# Nanobody variants against an ASCH domain-containing protein

The target is an ASCH domain-containing protein from Bacillaceae, possibly a single domain of it. The site considered here spans helices, loops and strands, and mixes nonpolar and charged side chains.

Target sequence: MKGLIIRAPWIDYILKGEKTWEIRGSNTAVRGRVGLIKSGTGTVIGTVEIKDSIELMLDDYRENSIKHGGDGQEALSLPYKRTYAWVLDQPSMFDEPFPYKHPMGAVIWVNLSKAMNGRLTELLEAEWEECRNGNKRER

Starting nanobody (VHH) sequence: QLQLVESGGGLVQAGGSLRLSCTASGSTMFMGWFRQGPGKEREFVAVILVPLDLTYYVDSVKGRFTISRDNAKNTLYLQMNSLKSEDTAVYYCAARISPRQDGPLYWGKGTRVTVSS

This is the structural model for those sequences.
């Protein structure tokens, strides 16, 4: 599973279902369920489905401000040289944030299968060592 | 209090397969399998991070064992293929409600797996 890095407050609008278009300066071929990483937190806070990536003309951007949450109706230009809407569906927020190991230089995508493997191992090894030391857990 | 109930253990010949089940009485963040062989310490087998369906296995079972979950039933599975005599153990289901390290780890009573040569 890949994780998509998004800043507040946009990530919060996505998780509430209020923002269905994530505006980016590039196309993506990624489809299906991705983790949502709140930028600067080192955590995954939910998931969303990526359904499509569509290039926008200025009129598309203006007419769809309700989807992207920006000030699109009054826009004089697109926010990027080439502007894409990554179409999102089925947001799901976690009850608690999940920590991951942020790879150096990642700004858009994180491979969560790799970035979370070390964290899961650390949590399980700590519990396993407690069991070895005769901890009073049911065995 | 989270309750965990294992089932599916038994006697099987080497090279055979078994599927273990563990039903949780409530929601979990982590679910996994541990095992304790005769005269050995309890060891980690496999875990799933429930909300992301991310899995991790001990190297000795990779490619032979598959952990999976039925979210609707709060049920964890361990499909064990190509069983070896060294897989003989009592298999325990374990779970956490929270990703925090200081939260309790809950254990089942275990289910016995015996692999005969």
């Amino acid at each position: 599973m890949k994780g998509l890095i998004i800043r507040a407050p946009w990530i919060d609008y996505i998780l509430k279902g209020e923002k269905t278009w994530e505006i980016r300066g590039s196309n993506t071929a990624v489809r299906g369920r991705v983790g949502l990483i709140k930028s600067g937190t080192g955590t995954v806070i939910g998931t969303v489905e990526i359904k499509d990536s569509i290039e926008l003309m200025l009129d598309d951007y203006r007419e769809n401000s309700i989807k992207h949450g920006g000030d699109g109706q009054e826009a004089l230009s697109l926010p990027y040289k080439r502007t894409y809407a990554w179409v999102l569906d089925q947001p799901s927020m976690f009850d608690e944030p999940f920590p991951y190991k942020h790879p150096m230089g990642a700004v858009i995508w994180v491979n969560l299968s790799k970035a979370m493997n070390g964290r899961l191992t650390e949590l399980l090894e700590a519990e396993w060592e407690e069991c070895r030391n005769g901890n009073k857990r049911e065995r | 209090q989270l309750q965990l109930v294992e089932s599916g253990g038994g006697l099987v010949q080497a090279g055979g397969s078994l599927r273990l089940s563990c039903t949780a009485s409530g929601s979990t963040m982590f679910m996994g399998w541990f095992r304790q062989g005769p005269g050995k310490e309890r060891e980690f087998v496999a875990v799933i991070l429930v909300p992301l369906d991310l899995t991790y296995y001990v190297d000795s079972v990779k490619g032979r064992f598959t952990i999976s979950r039925d979210n609707a039933k709060n049920t964890l599975y361990l499909q064990m293929n190509s069983l070896k005599s060294e897989d003989t153990a009592v298999y325990y289901c374990a779970a956490r409600i929270s990703p925090r390290q200081d939260g309790p780890l809950y254990w089942g009573k275990g289910t016995r797996v015996t692999v005969s040569s």

All structures and binding outcomes here are computed rather than measured. Numbering is sequential along each chain and follows no antibody scheme. Mutations are always in the binder, and each design is made from and compared with the incumbent, the best design so far.

## Pro51 to Tyr

Pro51 to Tyr is predicted to impair binding. It replaces a rigid residue with a large aromatic one, but neither the start nor the variant has a reliable pose, so contacts cannot explain the loss.

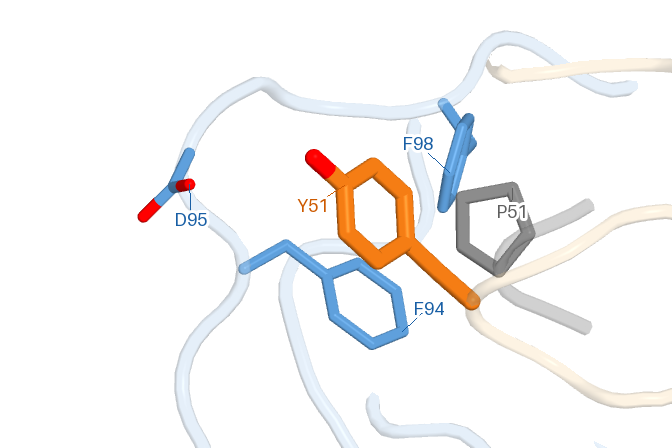
Pro51 to Tyr (old side chain gray, new orange), with target Phe94, Asp95 and Phe98 in blue. Each close-up shows one of several predicted models, with close polar atoms joined by dashes; the discussion ignores those that don't recur across predictions.

## Tyr56 to Glu and Leu105 to Trp

For Tyr56 to Glu with Leu105 to Trp, the prediction is essentially unchanged binding. Adding a charge at one position and aromatic bulk at the other leaves the binder's placement uncertain. The start remains the incumbent.

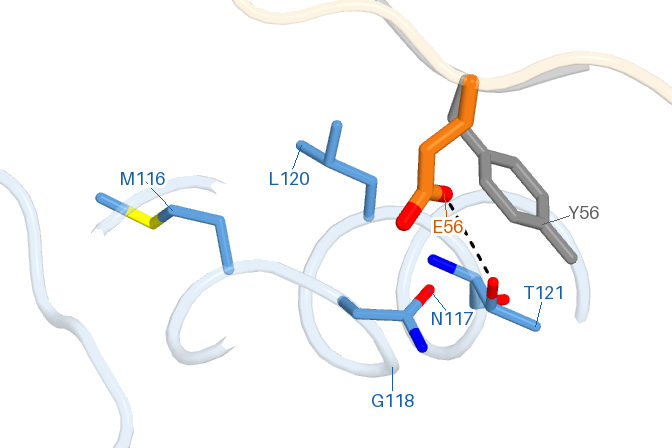
Tyr56 to Glu, with target Met116, Asn117 and Leu120.

## Leu52 to Asn and Gln101 to Phe

The variant with Leu52 to Asn and Gln101 to Phe, set against the incumbent, is a weaker predicted binder. Position 52 becomes polar and position 101 nonpolar, but without a dependable pose the cause is unresolved.

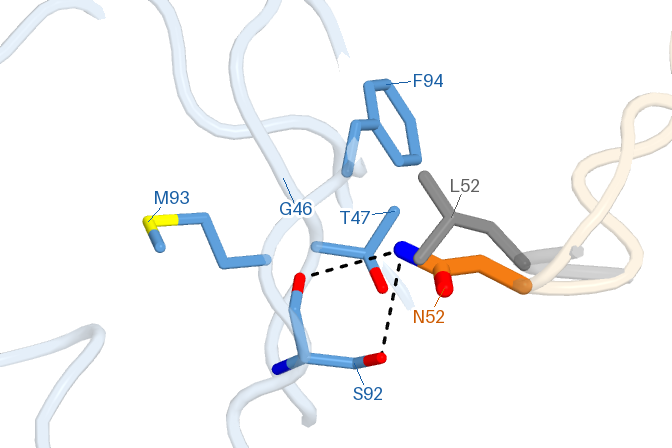
Leu52 to Asn, with the old binder laid onto the new pose beside target Thr47, Met93 and Phe94.

## Arg96 to Lys and Leu105 to Val

Predicted affinity for Arg96 to Lys with Leu105 to Val is about the same. Both mutations shorten a side chain while preserving its character. The pose stays unsettled, and the pair is not kept.

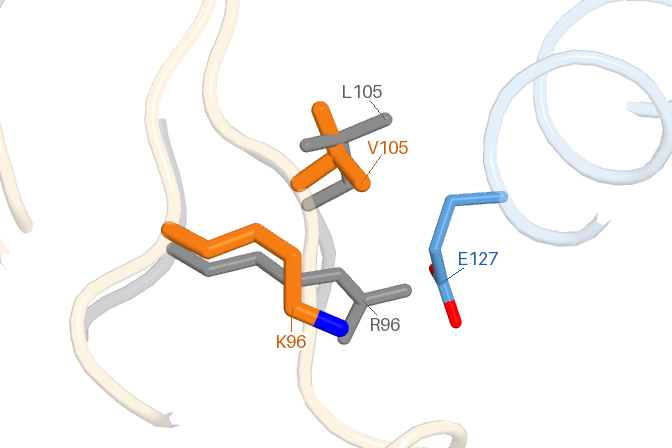
Arg96 to Lys and Leu105 to Val, with target Glu127.

## Phe30 to Lys and Arg96 to Phe

Relative to the incumbent, Phe30 to Lys with Arg96 to Phe makes a poorer predicted binder. An aromatic ring and a positive charge effectively trade places, with no trustworthy contacts to interpret.

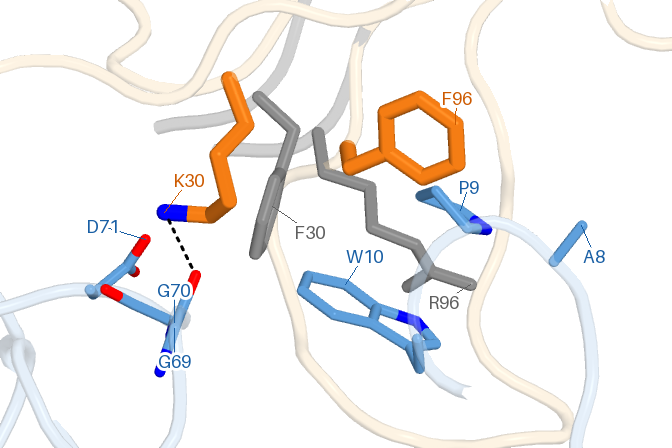
Phe30 to Lys and Arg96 to Phe, with the old binder laid onto the new pose beside target Pro9, Trp10 and Asp71.

## Arg96 to Lys and Gly103 to Ala

Arg96 to Lys with Gly103 to Ala is expected to bind more tightly than the incumbent. A credible pose now emerges: binder Lys96 lies against target Leu123 and forms a salt bridge with target Glu127, which binder Ala103 grazes.

Lysine may position its charge well, and alanine may stiffen the loop. Neither earns sole credit, particularly as Lys96 brings no gain when paired with Val105. Both mutations are carried forward.

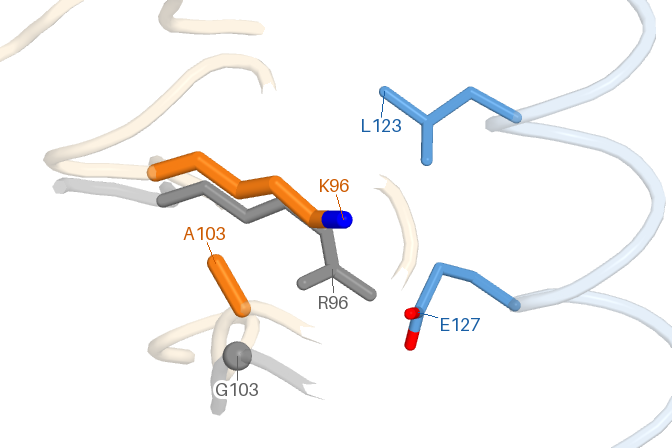
Arg96 to Lys and Gly103 to Ala, with target Leu123 and Glu127.

## Asp102 to Lys

Asp102 to Lys appears to have no appreciable effect on predicted binding. Neither side chain touches the target consistently, which probably explains why the charge reversal is tolerated. Asp102 stays.

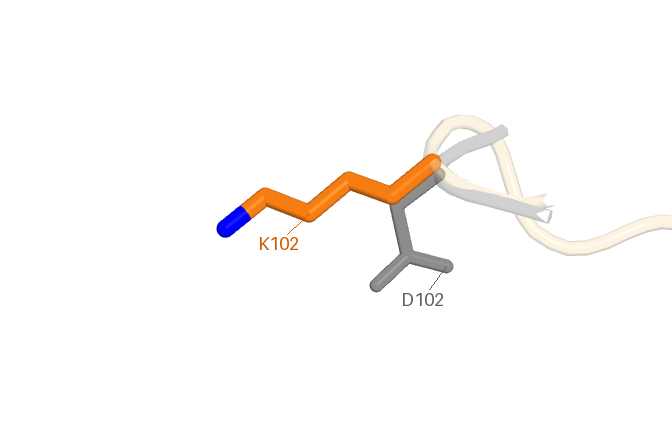
Asp102 to Lys, with no target residue close enough to be drawn.

## Leu54 to Phe and Ala103 to Asp

For Leu54 to Phe with Ala103 to Asp, the prediction is sharply reduced binding. In the incumbent, Leu54 nestles against target Leu112, Ser113 and Met116, whereas the variant cannot be placed reliably. Phenylalanine may crowd that patch, or aspartate may be repelled by target Glu127. Neither is kept.

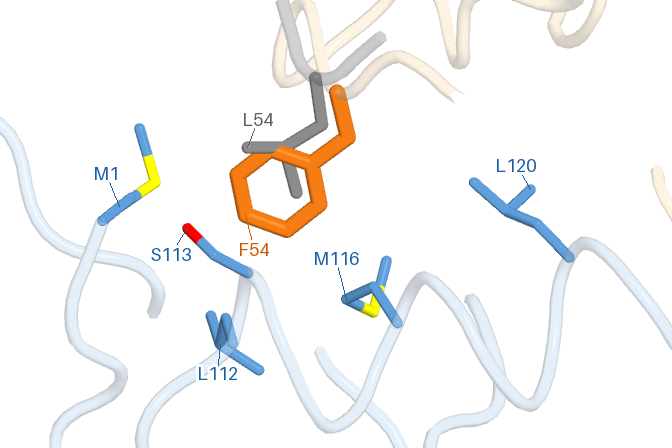
Leu54 to Phe, with target Leu112, Ser113 and Met116.

## Leu49 to Ile and Leu52 to Met

The variant with Leu49 to Ile and Leu52 to Met, set against the incumbent, is a stronger predicted binder. Position 49 retains its contacts with target Phe98 and Met116. Binder Met52 preserves those with target Met1, Phe94 and Met116 and also reaches Val44 and Phe98.

The longer, flexible methionine may fill this nonpolar surface better, although its contribution is not isolated. Both mutations join the incumbent, despite a lost contact between binder Glu41 and target Arg132.

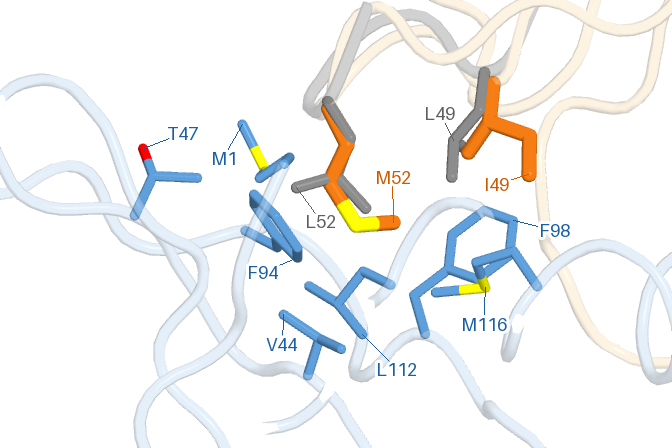
Leu49 to Ile and Leu52 to Met, with target Met1, Val44, Phe94, Phe98 and Met116.

## Phe30 to Ile

Predicted affinity for Phe30 to Ile is improved. Phenylalanine meets only target Leu120, while isoleucine touches both Leu120 and Phe98. The smaller, branched side chain plausibly fits better between these hydrophobic residues. Ile30 is carried forward.

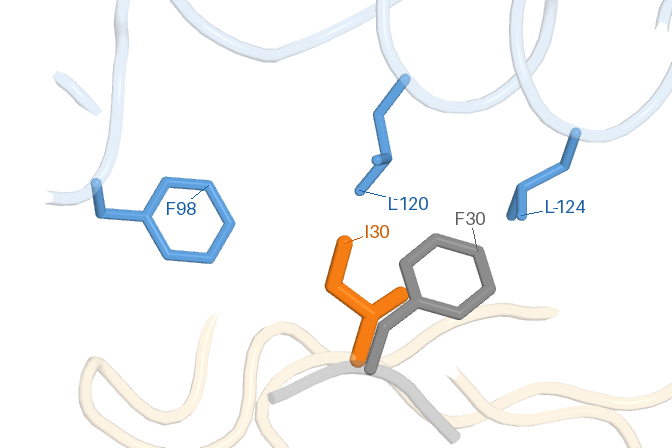
Phe30 to Ile, with target Phe98, Leu120 and Leu124.

## Ser98 to Glu and Leu105 to Phe

Relative to the incumbent, Ser98 to Glu with Leu105 to Phe makes a poorer predicted binder. Binder Ser98 hydrogen-bonds to target Glu96, and glutamate replaces that bond with a nearby like charge. Position 105 still rests against target Glu127, but binder Phe34 loses contact with target Trp128. Repulsion is a likely cause, though altered packing may contribute.

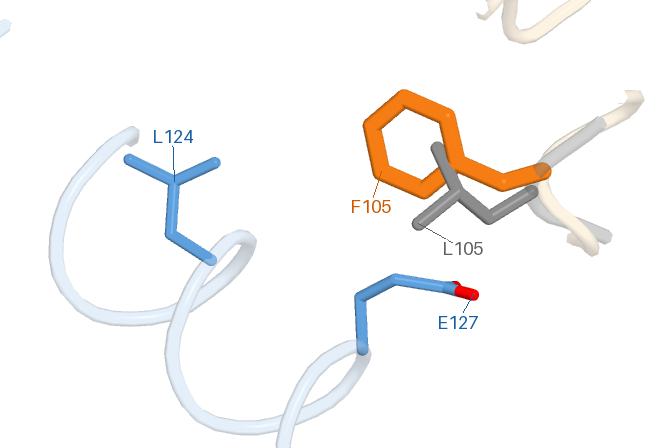
Leu105 to Phe, with target Leu124 and Glu127.

## Arg100 to Gln

Arg100 to Gln is probably indistinguishable from the incumbent in modelled affinity. Arginine only brushes target Glu96, and glutamine makes similarly light contact with Glu96, Pro97 and Pro99. The positive charge seems to contribute little here. Arg100 stays.

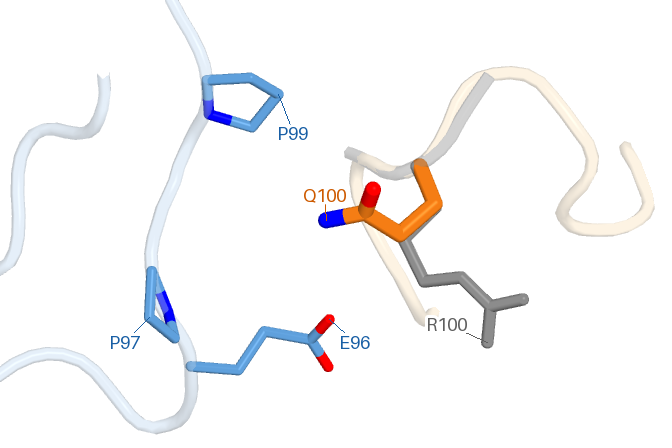
Arg100 to Gln, with target Glu96, Pro97 and Pro99.

## Tyr106 to Gln

Tyr106 to Gln appears to leave predicted binding about the same. Tyrosine leans on target Arg139, while glutamine finds no lasting partner. Binder Met29 and Phe34 also lose contact with target Glu96 and Trp128, respectively. These losses carry no evident cost, but the incumbent stands.

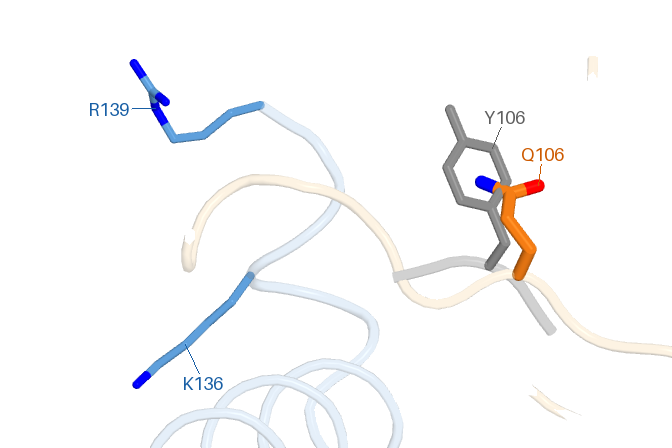
Tyr106 to Gln, with target Lys136 and Arg139.

## Met52 to Leu and Leu105 to Asp

For Met52 to Leu with Leu105 to Asp, the prediction is reduced binding. Restoring leucine gives up position 52's contacts with target Val44 and Phe98, and aspartate puts a negative charge against target Glu127. Either could account for the decline, which occurs despite a new hydrogen bond from binder Tyr56 to the backbone of target Asn117.

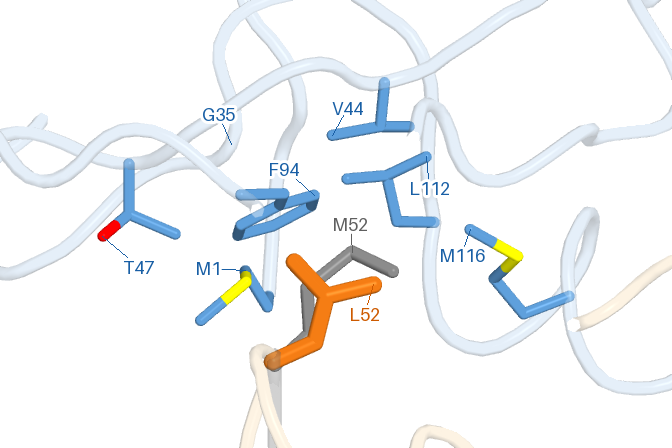
Met52 to Leu, with target Met1, Val44, Phe94 and Met116.

## Met29 to Asn and Lys96 to Gly

The variant with Met29 to Asn and Lys96 to Gly, set against the incumbent, is a far weaker predicted binder. Glycine removes the salt bridge to target Glu127, and asparagine keeps contact with target Phe98 but loses Glu96.

The missing charge pair is a plausible cause, alongside greater backbone flexibility and reduced packing at position 29. Elsewhere, binder Pro51 gains contact with target Phe98 and binder Gln101 hydrogen-bonds to target Arg119, without offsetting the loss.

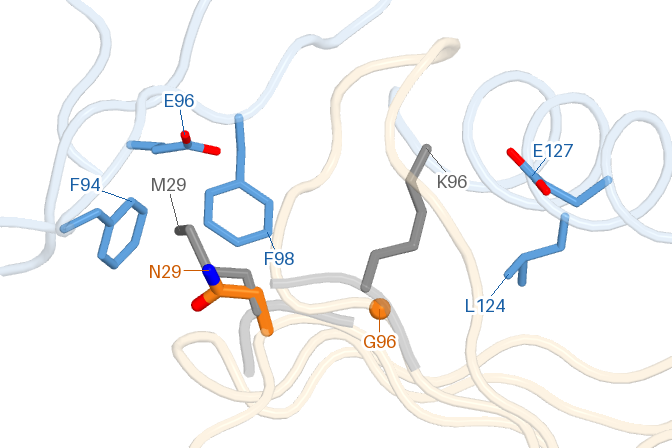
Met29 to Asn and Lys96 to Gly, with target Glu96, Phe98 and Glu127.

## Ile30 to Val and Asp53 to Gly

Predicted affinity for Ile30 to Val with Asp53 to Gly is essentially unaltered. Valine still meets target Phe98 but no longer reaches Leu120, while binder Lys96 gains contact with target Leu123. Position 53 has no persistent target contact in either form. A shorter branched residue seems tolerable at 30, but neither mutation is adopted.

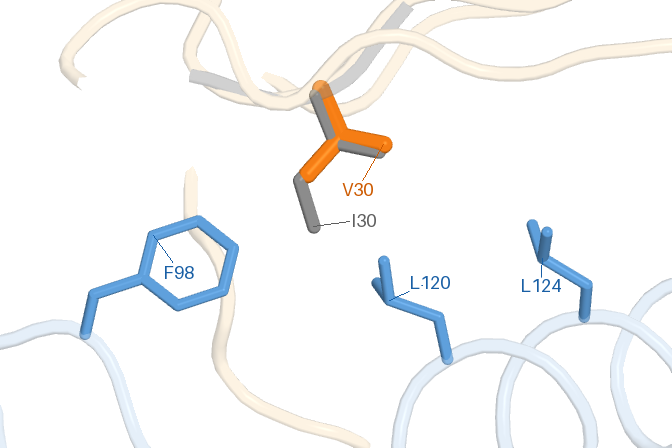
Ile30 to Val, with target Phe98, Leu120 and Leu124.

## Pro51 to Leu and Met52 to Val

Pro51 to Leu with Met52 to Val is expected to bind far more loosely than the incumbent. Before the change, binder Pro51 sits against target Phe94 and binder Met52 spans the adjoining nonpolar patch. Afterward, no reliable pose remains. Losing proline may relax the loop, and valine may be too short to replace methionine.

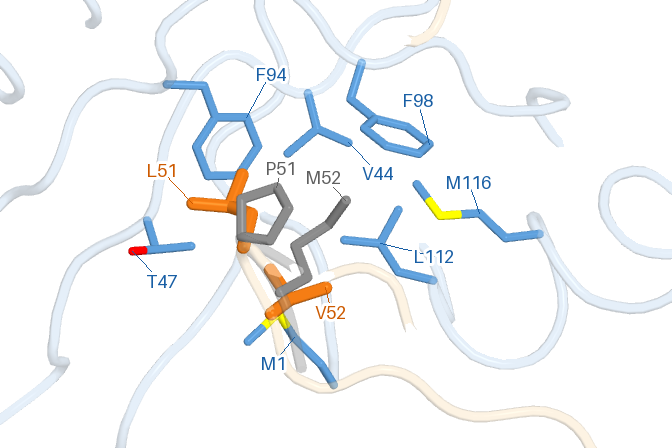
Pro51 to Leu and Met52 to Val, with the variant laid onto the earlier pose beside target Met1, Val44, Phe94, Phe98 and Met116.

## The final design

The best design carries Phe30 to Ile, Leu49 to Ile, Leu52 to Met, Arg96 to Lys and Gly103 to Ala. Its predicted binding is far better than that of the start, and its interface is modelled with moderate confidence.

Final sequence: QLQLVESGGGLVQAGGSLRLSCTASGSTMIMGWFRQGPGKEREFVAVIIVPMDLTYYVDSVKGRFTISRDNAKNTLYLQMNSLKSEDTAVYYCAAKISPRQDAPLYWGKGTRVTVSS

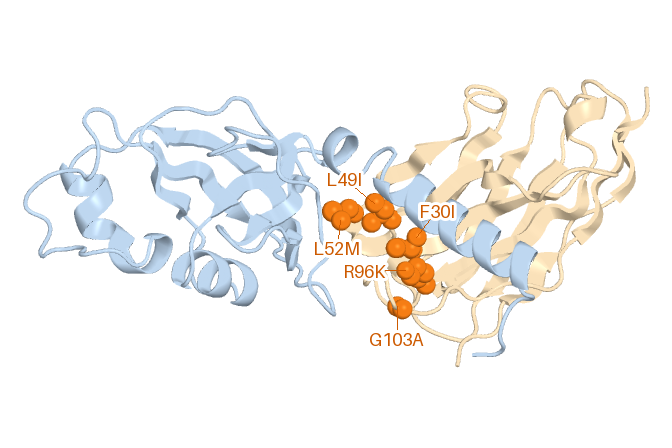
The final complex, with the target pale blue, the binder pale orange and side chains that differ from the start as orange spheres.

## What the target wants from a binder

The predictions favor nonpolar side chains of suitable shape over target Phe94, Phe98, Leu112, Met116 and Leu120. Binder Met29, Ile30, Ile49, Pro51, Met52 and Leu54 cover this surface, though only the gain from Ile30 is isolated. Binder Phe34, Val47 and Trp107 extend the modelled interface toward target Leu124 and Trp128, but are untested.

Near the target's acidic residues, the predictions favor lysine at binder position 96 to pair with Glu127, together with alanine at 103, and serine at 98 to hydrogen-bond with Glu96. Binder positions 53, 100, 102 and 106 appear more permissive.

The predictions disfavor acidic residues at binder positions 98, 103 and 105, aromatic bulk at 54, replacing Pro51, shortening Met29 or Met52, and removing the Lys96 side chain. Most of these cautions rest on paired mutations, so the individual contributions remain inferences.